Minibinder variants against a Corallococcus methyltransferase

The binder covers a surface with two chemical characters on its target, a methylated-DNA-[protein]-cysteine S-methyltransferase family protein from Corallococcus. One part is positively charged, with arginines and a lysine projecting from a helix and another arginine from a loop. Beside it lies a largely nonpolar loop of alanine, proline and valine. Every structure and binding effect described here comes from computation rather than measurement.

Target sequence: MAAKKPAAKPLPFSDSVMKQVRSIPRGEVRSYAQVAIYAGRPGAARGVGRELKHLPGQATQVPWWRVIRSDGTLAPPVAHEQARRLRAEGVTVDERGQVFRVVVKKDG

Starting binder, 63 residues: SMSYFEAMDILDERADKLLSEEDADKVQDEFHRLYLAGGKKEDLVEIGLAEIERLIKERAARQ

The two are predicted to dock like this:
């Protein structure tokens, strides 16, 4: 049986974002801006944030916690859970007050 | 009360299709920075919306 290919449509941005986030290896992080570039929409970091903000607290295989802001800081509403998951993957997360920041090793 | 993400959505929706992605990102980055510095979300949303309106007017005046 020949597979019927649907009419070609651009991959929705949401699906592109999820694909790129799934590709981030355990113990690595990417910025929202980097994900936007890899998803084919440079400059759409805000859109990446919109697509990922609903995932915390849900049963999901998408590793949303590996996506951080370009300055290394975490979004406050999810920062505790995100830091917990990142630390479990060997990522150092500094915490001062409500500010969580991923520390990138310089000599590695 | 308004969540951090709801505040970001308010700013995002106001800027969408009216500002460049770069300008819209800067407004959200400033909101985030001020929030981490202790600012109240409602005040910061008002500040961000005012900046968006200023940028819209500035762009329109340039043609």
């Amino acid at each position: 049986m020949a597979a019927k290919k649907p009419a070609a449509k651009p991959l929705p941005f949401s699906d592109s974002v999820m694909k790129q986030v799934r590709s981030i290896p355990r113990g690595e992080v990417r910025s929202y801006a980097q994900v936007a570039i890899y998803a084919g929409r440079p400059g759409a970091a805000r859109g990446v944030g919109r697509e990922l903000k609903h995932l915390p607290g849900q049963a999901t295989q998408v590793p949303w916690w590996r996506v951080i802001r370009s300055d290394g800081t975490l979004a406050p509403p999810v920062a505790h859970e995100q830091a917990r998951r990142l630390r479990a993957e060997g990522v150092t997360v500094d915490e001062r007050g409500q500010v969580f920041r991923v520390v990138v090793k310089k000599d590695g | 009360s308004m969540s951090y993400f709801e505040a970001m959505d308010i700013l995002d929706e106001r800027a969408d299709k009216l500002l460049s992605e770069e300008d819209a990102d800067k407004v959200q980055d400033e909101f985030h920075r001020l929030y981490l510095a202790g600012g109240k979300k409602e005040d910061l949303v008002e500040i961000g919306l005012a900046e968006i309106e200023r940028l819209i007017k500035e762009r329109a005046a340039r043609q």

In the starting model, binder helices 1 and 2 face the target. The binder's D9, D12, D25 and D29 form salt bridges across the target's basic residues R46, R50, K53 and R69, while its Y4, F5, Y35 and L36 gather around the target loop from T73 to V78. Each trial is compared with the parent sequence, meaning the best design up to that point.

1. Y4M and D12R together are predicted to be strongly deleterious, and neither is kept. In the parent, both sit on binder helix 1, where Y4 rests against target A75, P76 and P77 and D12 forms salt bridges with target R46 and R50. The variant has no reliable bound arrangement. An arginine facing arginines should be repelled, and methionine lacks the flat ring that suits a proline surface, but the pair does not show how much each mutation costs.

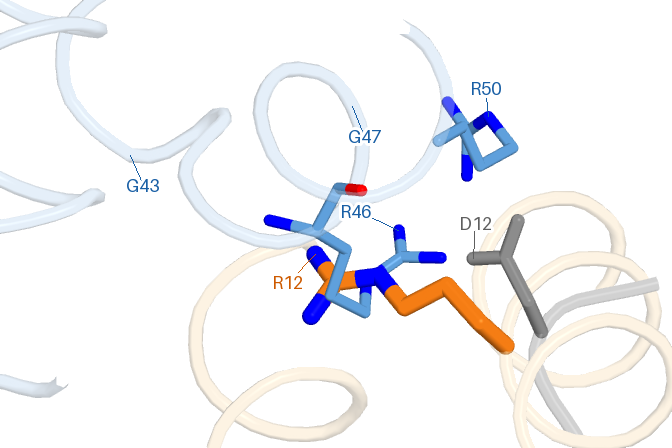
D12R, overlaid on the parent's pose near target G43, R46, G47 and R50, with the old side chain in gray, the new one in orange and target residues in blue. Throughout, dashed lines are the polar contacts of just the one model drawn; the discussion ignores those that don't recur across predictions.

2. E21T is predicted to be neutral, so the parent sequence stays. On binder helix 2, E21 lies against target G43. Threonine preserves that contact and adds a backbone hydrogen bond to target R46, with no clear net benefit. The negative charge at this position appears dispensable, in keeping with the absence of a salt bridge from E21.

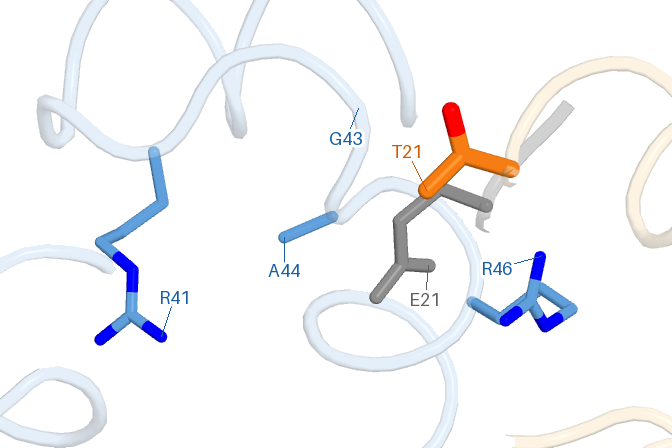
E21T beside target R41, G43, A44 and R46.

3. With F5R and E21L, predicted affinity decreases sharply, and both are dropped. F5, on binder helix 1, normally contacts target K53, A75, P77 and V78, while E21 touches target G43. The mutant cannot be placed on the target with confidence. Arginine would bring a positive charge to a mostly nonpolar patch next to a lysine, which is a plausible cause, although leucine at position 21 may also contribute.

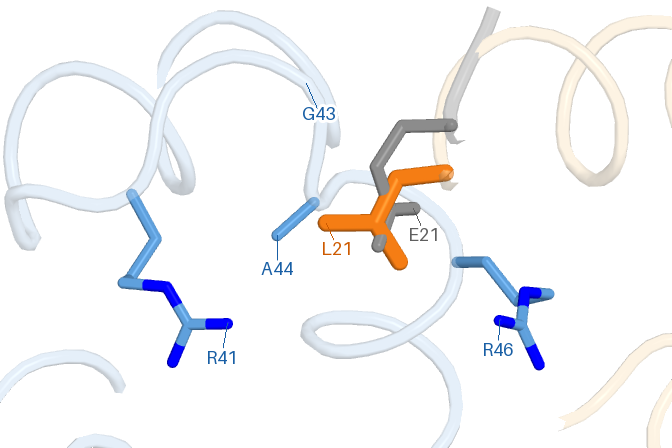
E21L with target R41, G43, A44 and R46.

4. H32I ranks lower than the parent sequence and is set aside. H32, on binder helix 2, lies against target R69 and hydrogen bonds to both R69 and T73. The isoleucine side chain cannot make hydrogen bonds, and the variant's binding mode is uncertain. This suggests that nonpolar bulk does not replace the polar ring at this spot.

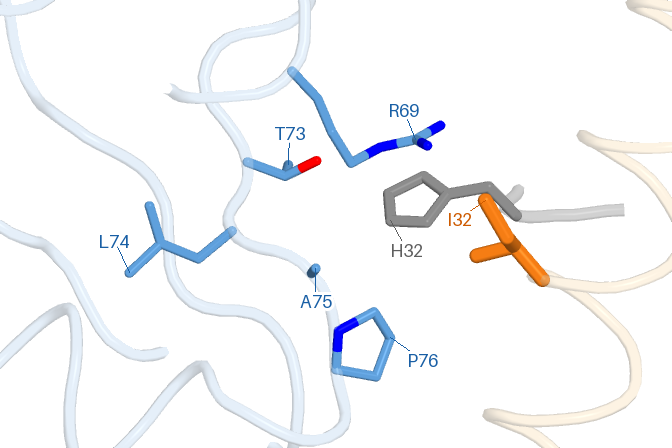
H32I near target R69 and the loop from T73 to P76.

5. A24Y is expected to hurt binding severely, so alanine stays. The methyl group of A24, on binder helix 2, sits against target R46, which binder D12, D25 and Q28 also surround. No dependable complex emerges with tyrosine. The likely difficulty is space, since a large ring here could crowd the arginine away from its acidic partners.

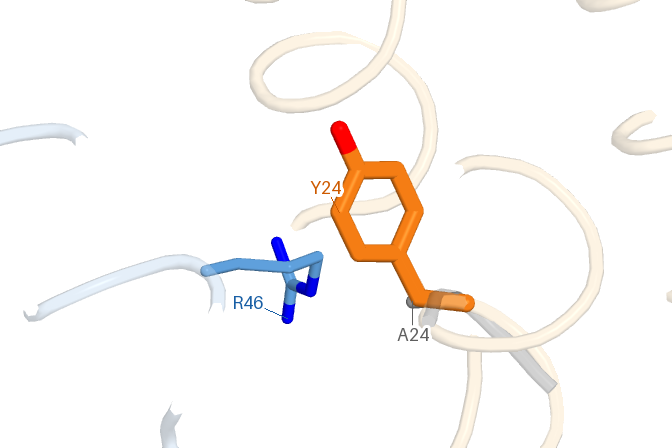
A24Y, superimposed on the parent's pose, with target R46.

6. The combination of D12T and Q28M ranks far lower and is discarded. In the parent, binder D12 pairs with target R46 and R50, and Q28 on binder helix 2 leans on the same R46. Threonine removes a negative charge and methionine removes a polar amide, and the model no longer settles on a trustworthy placement. Both changes plausibly make the surroundings less suitable for arginine, but their effects cannot be separated.

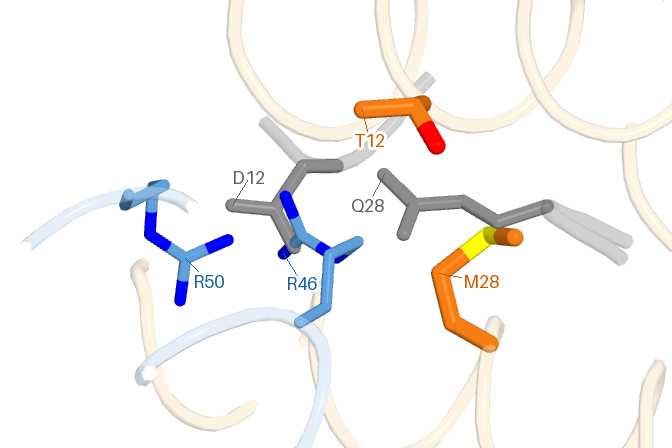
D12T and Q28M facing target R46 and R50.

7. D9N is predicted to be deleterious and is not carried forward. D9, on binder helix 1, forms a salt bridge with target K53, whereas N9 has no persistent contact with the target. Asparagine is almost the same size and shape as aspartate, so the comparison points to the negative charge as the useful feature.

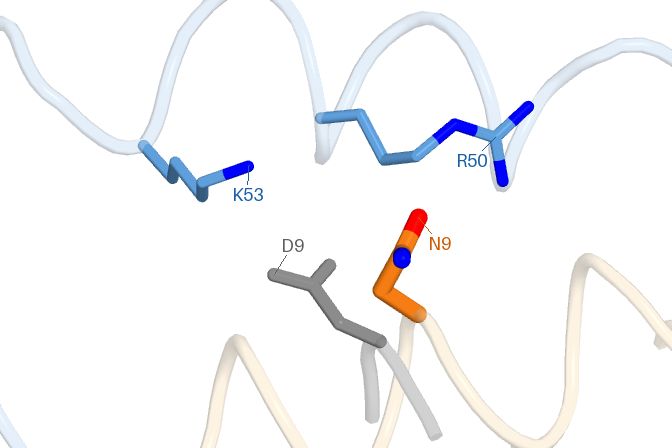
D9N alongside target R50 and K53.

8. H32P causes a large decrease in predicted affinity, and the parent is retained. Proline cannot reproduce the histidine's hydrogen bonds to target R69 and T73, and the bound geometry becomes unreliable. It also lacks the backbone NH that a helix uses for its own hydrogen bonds. Distortion of binder helix 2 could therefore explain why it fares worse than isoleucine.

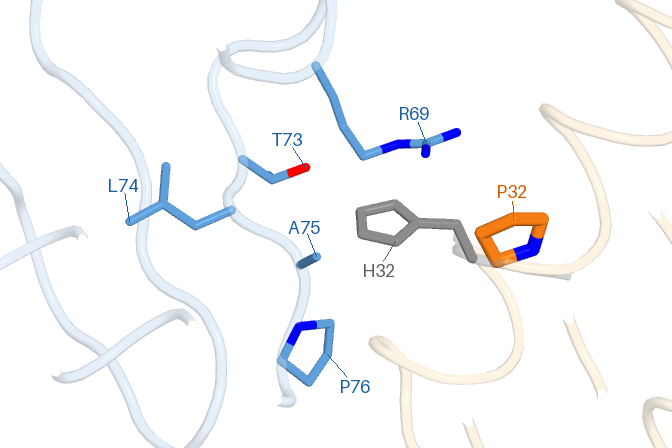
H32P, laid onto the parent's pose, near target R69, T73, L74, A75 and P76.

9. Y4I is expected to hurt considerably and is rejected. The binder's tyrosine spreads over target A75, P76 and P77, while the isoleucine variant has no well-defined position on the target. Aromatic faces stack favorably on proline rings, and a shorter, branched side chain probably cannot cover the same area. Hydrophobicity alone seems insufficient here.

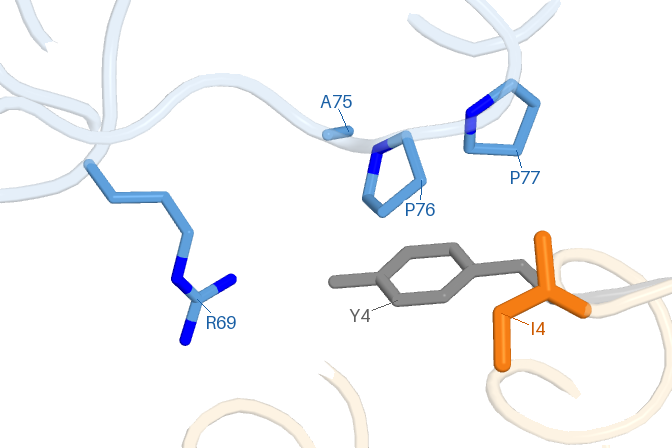
Y4I, overlaid on the parent's pose, with target R69, A75, P76 and P77.

10. H32Y ranks far below the parent sequence, which again stays. Tyrosine offers both a ring and a hydrogen-bonding group, yet it gives no credible docked structure. Its hydroxyl lies farther from the backbone than the histidine nitrogens do, so it may be too long to fit against target R69 and T73 in the same way.

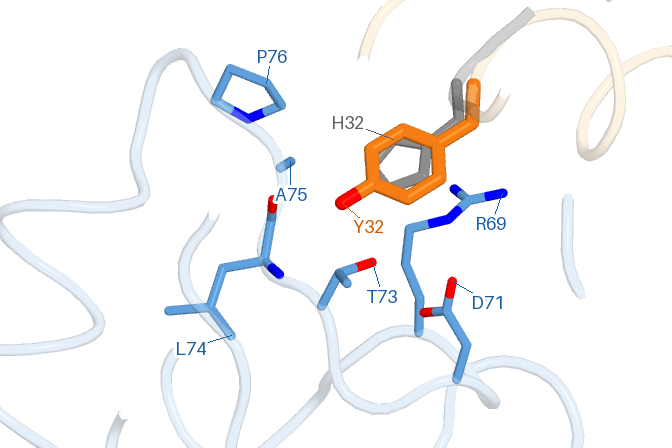
H32Y, placed on the parent's pose, among target R69, D71 and T73 to P76.

11. E21N is predicted to be beneficial and enters the parent sequence. Like glutamate, binder N21 lies against target G43, but it also hydrogen bonds to that glycine's backbone. Glycine leaves its backbone accessible, which suits a short amide side chain. Because threonine also removes the charge and is predicted to be neutral, the gain more likely reflects asparagine's hydrogen-bonding geometry than the loss of charge.

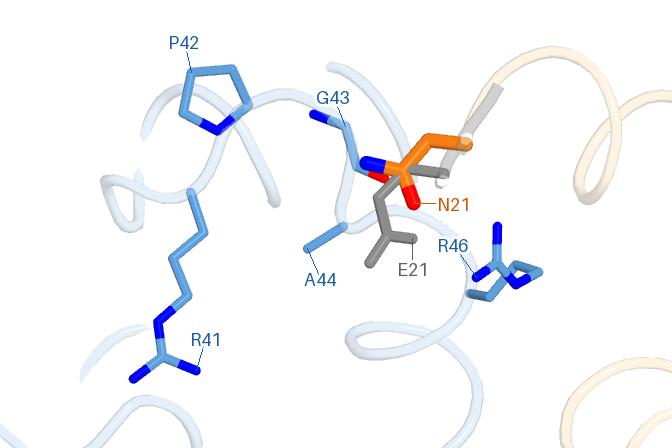
E21N next to target R41, P42, G43, A44 and R46.

12. Pairing Y4Q with F5V decreases predicted affinity greatly, and both aromatic residues are kept. These neighbors on binder helix 1 cover the target loop around A75 to P77, with F5 also reaching target K53. With a polar glutamine and a small valine in their places, the complex is poorly defined. Lost nonpolar coverage is a reasonable explanation, though this trial cannot divide it between the mutations.

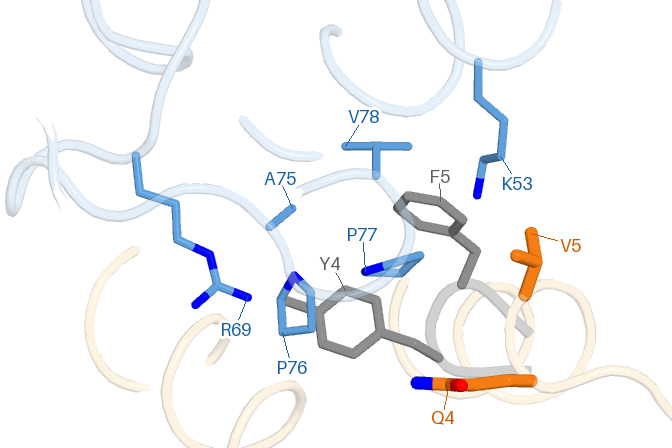
Y4Q and F5V with target K53, R69 and A75 to V78.

13. I56A ranks higher and joins E21N in the parent sequence. Position 56 is on binder helix 3, and neither side chain makes lasting contact with the target. Elsewhere, binder D16 gains a salt bridge with target R50, and binder N21 and Q28 gain hydrogen bonds to target R46 and R69, respectively. Binder D12 loses its salt bridge with target R46, and N21 loses its bond to the target G43 backbone. The smaller residue may let the helices settle differently, but any such effect is indirect.

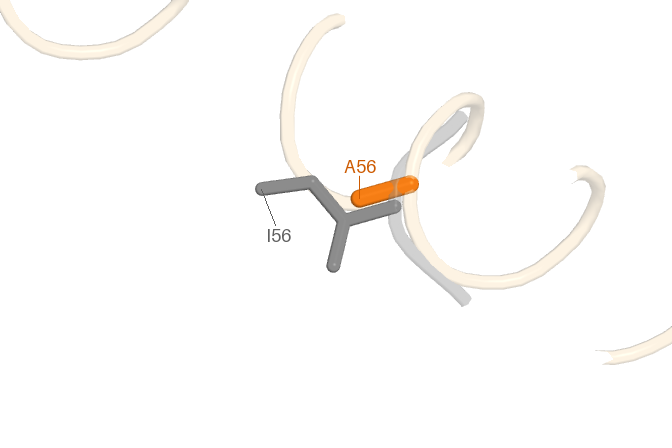
I56A, with no target residue close enough to be drawn.

14. With F31Y and K41P, predicted affinity increases, and both pass into the parent sequence. Position 31 on binder helix 2 and position 41 on binder helix 3 have no stable target contact before or after. The only contact change is that binder F5 no longer touches target V78, which does not explain the gain. An effect on the binder's own fold is possible, and neither mutation can be credited alone.

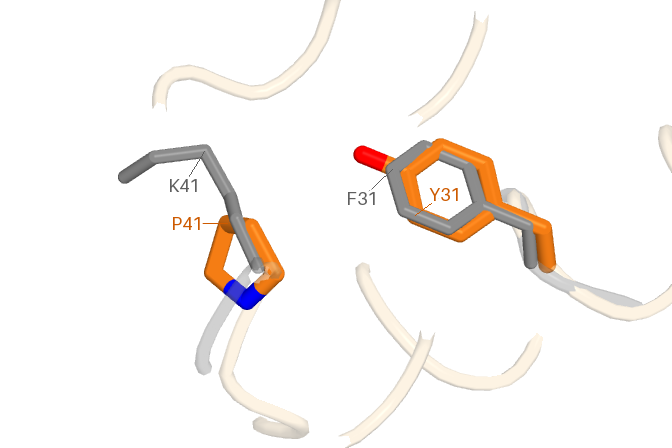
F31Y and K41P, with no target residue near enough to show.

15. F5E is predicted to be highly deleterious, so phenylalanine remains. In the current parent, binder F5 rests on target K53 and P77. Glutamate could in principle pair with the lysine, but the variant yields no convincing bound structure. The site appears to prefer a broad nonpolar face against the proline and the hydrocarbon portion of the lysine.

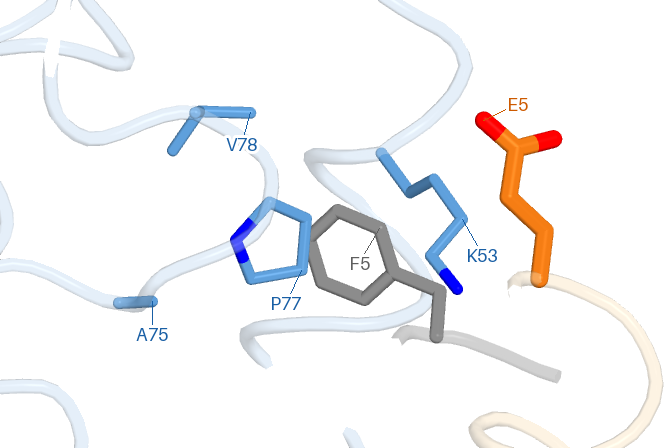
F5E near target K53, A75, P77 and V78.

16. D12E ranks much lower and is not adopted. Binder D12 lies against target R46 and forms a salt bridge with target R50. E12 keeps the salt bridge but loses the R46 contact, and target R69 exchanges its hydrogen bond with binder Q28 for one with binder H32. Since the charge is unchanged, the extra methylene probably disturbs a close fit among the arginines.

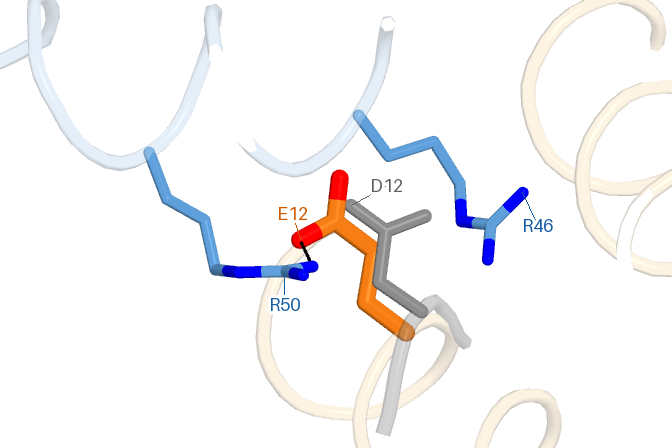
D12E opposite target R46 and R50.

17. H32E is expected to hurt binding greatly, leaving the parent sequence unchanged. Binder H32 now sits against target R69 and hydrogen bonds to target T73. Glutamate would complement the arginine's charge, but the model cannot position this variant reliably. Together with the other substitutions here, this suggests a need for histidine's particular size and hydrogen-bonding geometry.

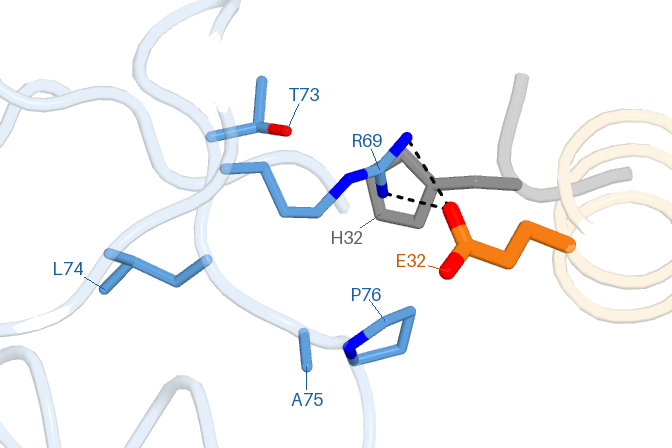
H32E beside target R69, T73, L74, A75 and P76.

The best design overall is the variant from trial 14, which carries E21N, F31Y, K41P and I56A. It ranks far higher than the starting binder, and its interface is predicted with confidence.

Final binder sequence: SMSYFEAMDILDERADKLLSNEDADKVQDEYHRLYLAGGKPEDLVEIGLAEIERLAKERAARQ

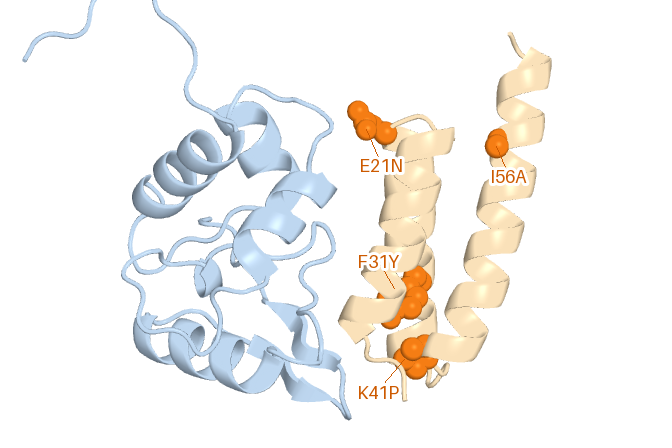
The whole final complex, with the target in pale blue, the binder in pale orange and the side chains that differ from the start as orange spheres.

Against the target's basic patch, the predictions favor a set of binder aspartates: D9 for target K53, D12 for R50, D16 for R46 and R50, D25 for R46, and D29 for R69. Charge appears to matter at position 9 and short length at position 12. The roles of the other aspartates rest on modelled contacts alone. Among these charges, the favored binder has a small A24 against target R46, a short polar N21 by target G43 and R46, and a compact H32 at target R69 and T73, with binder Q28 also bonding to R69.

Against the target's proline loop, the predictions favor aromatic rings at binder positions 4 and 5, accompanied by Y35 and L36, which contact target P76 but are not varied. Away from the interface, they favor binder A56 and the pairing of Y31 with P41, for reasons the contacts leave open. The binder changes to avoid are removing the ring at position 4 or 5, neutralizing D9, lengthening D12, putting a bulky residue at position 24, and replacing H32, even with another ring or a complementary charge.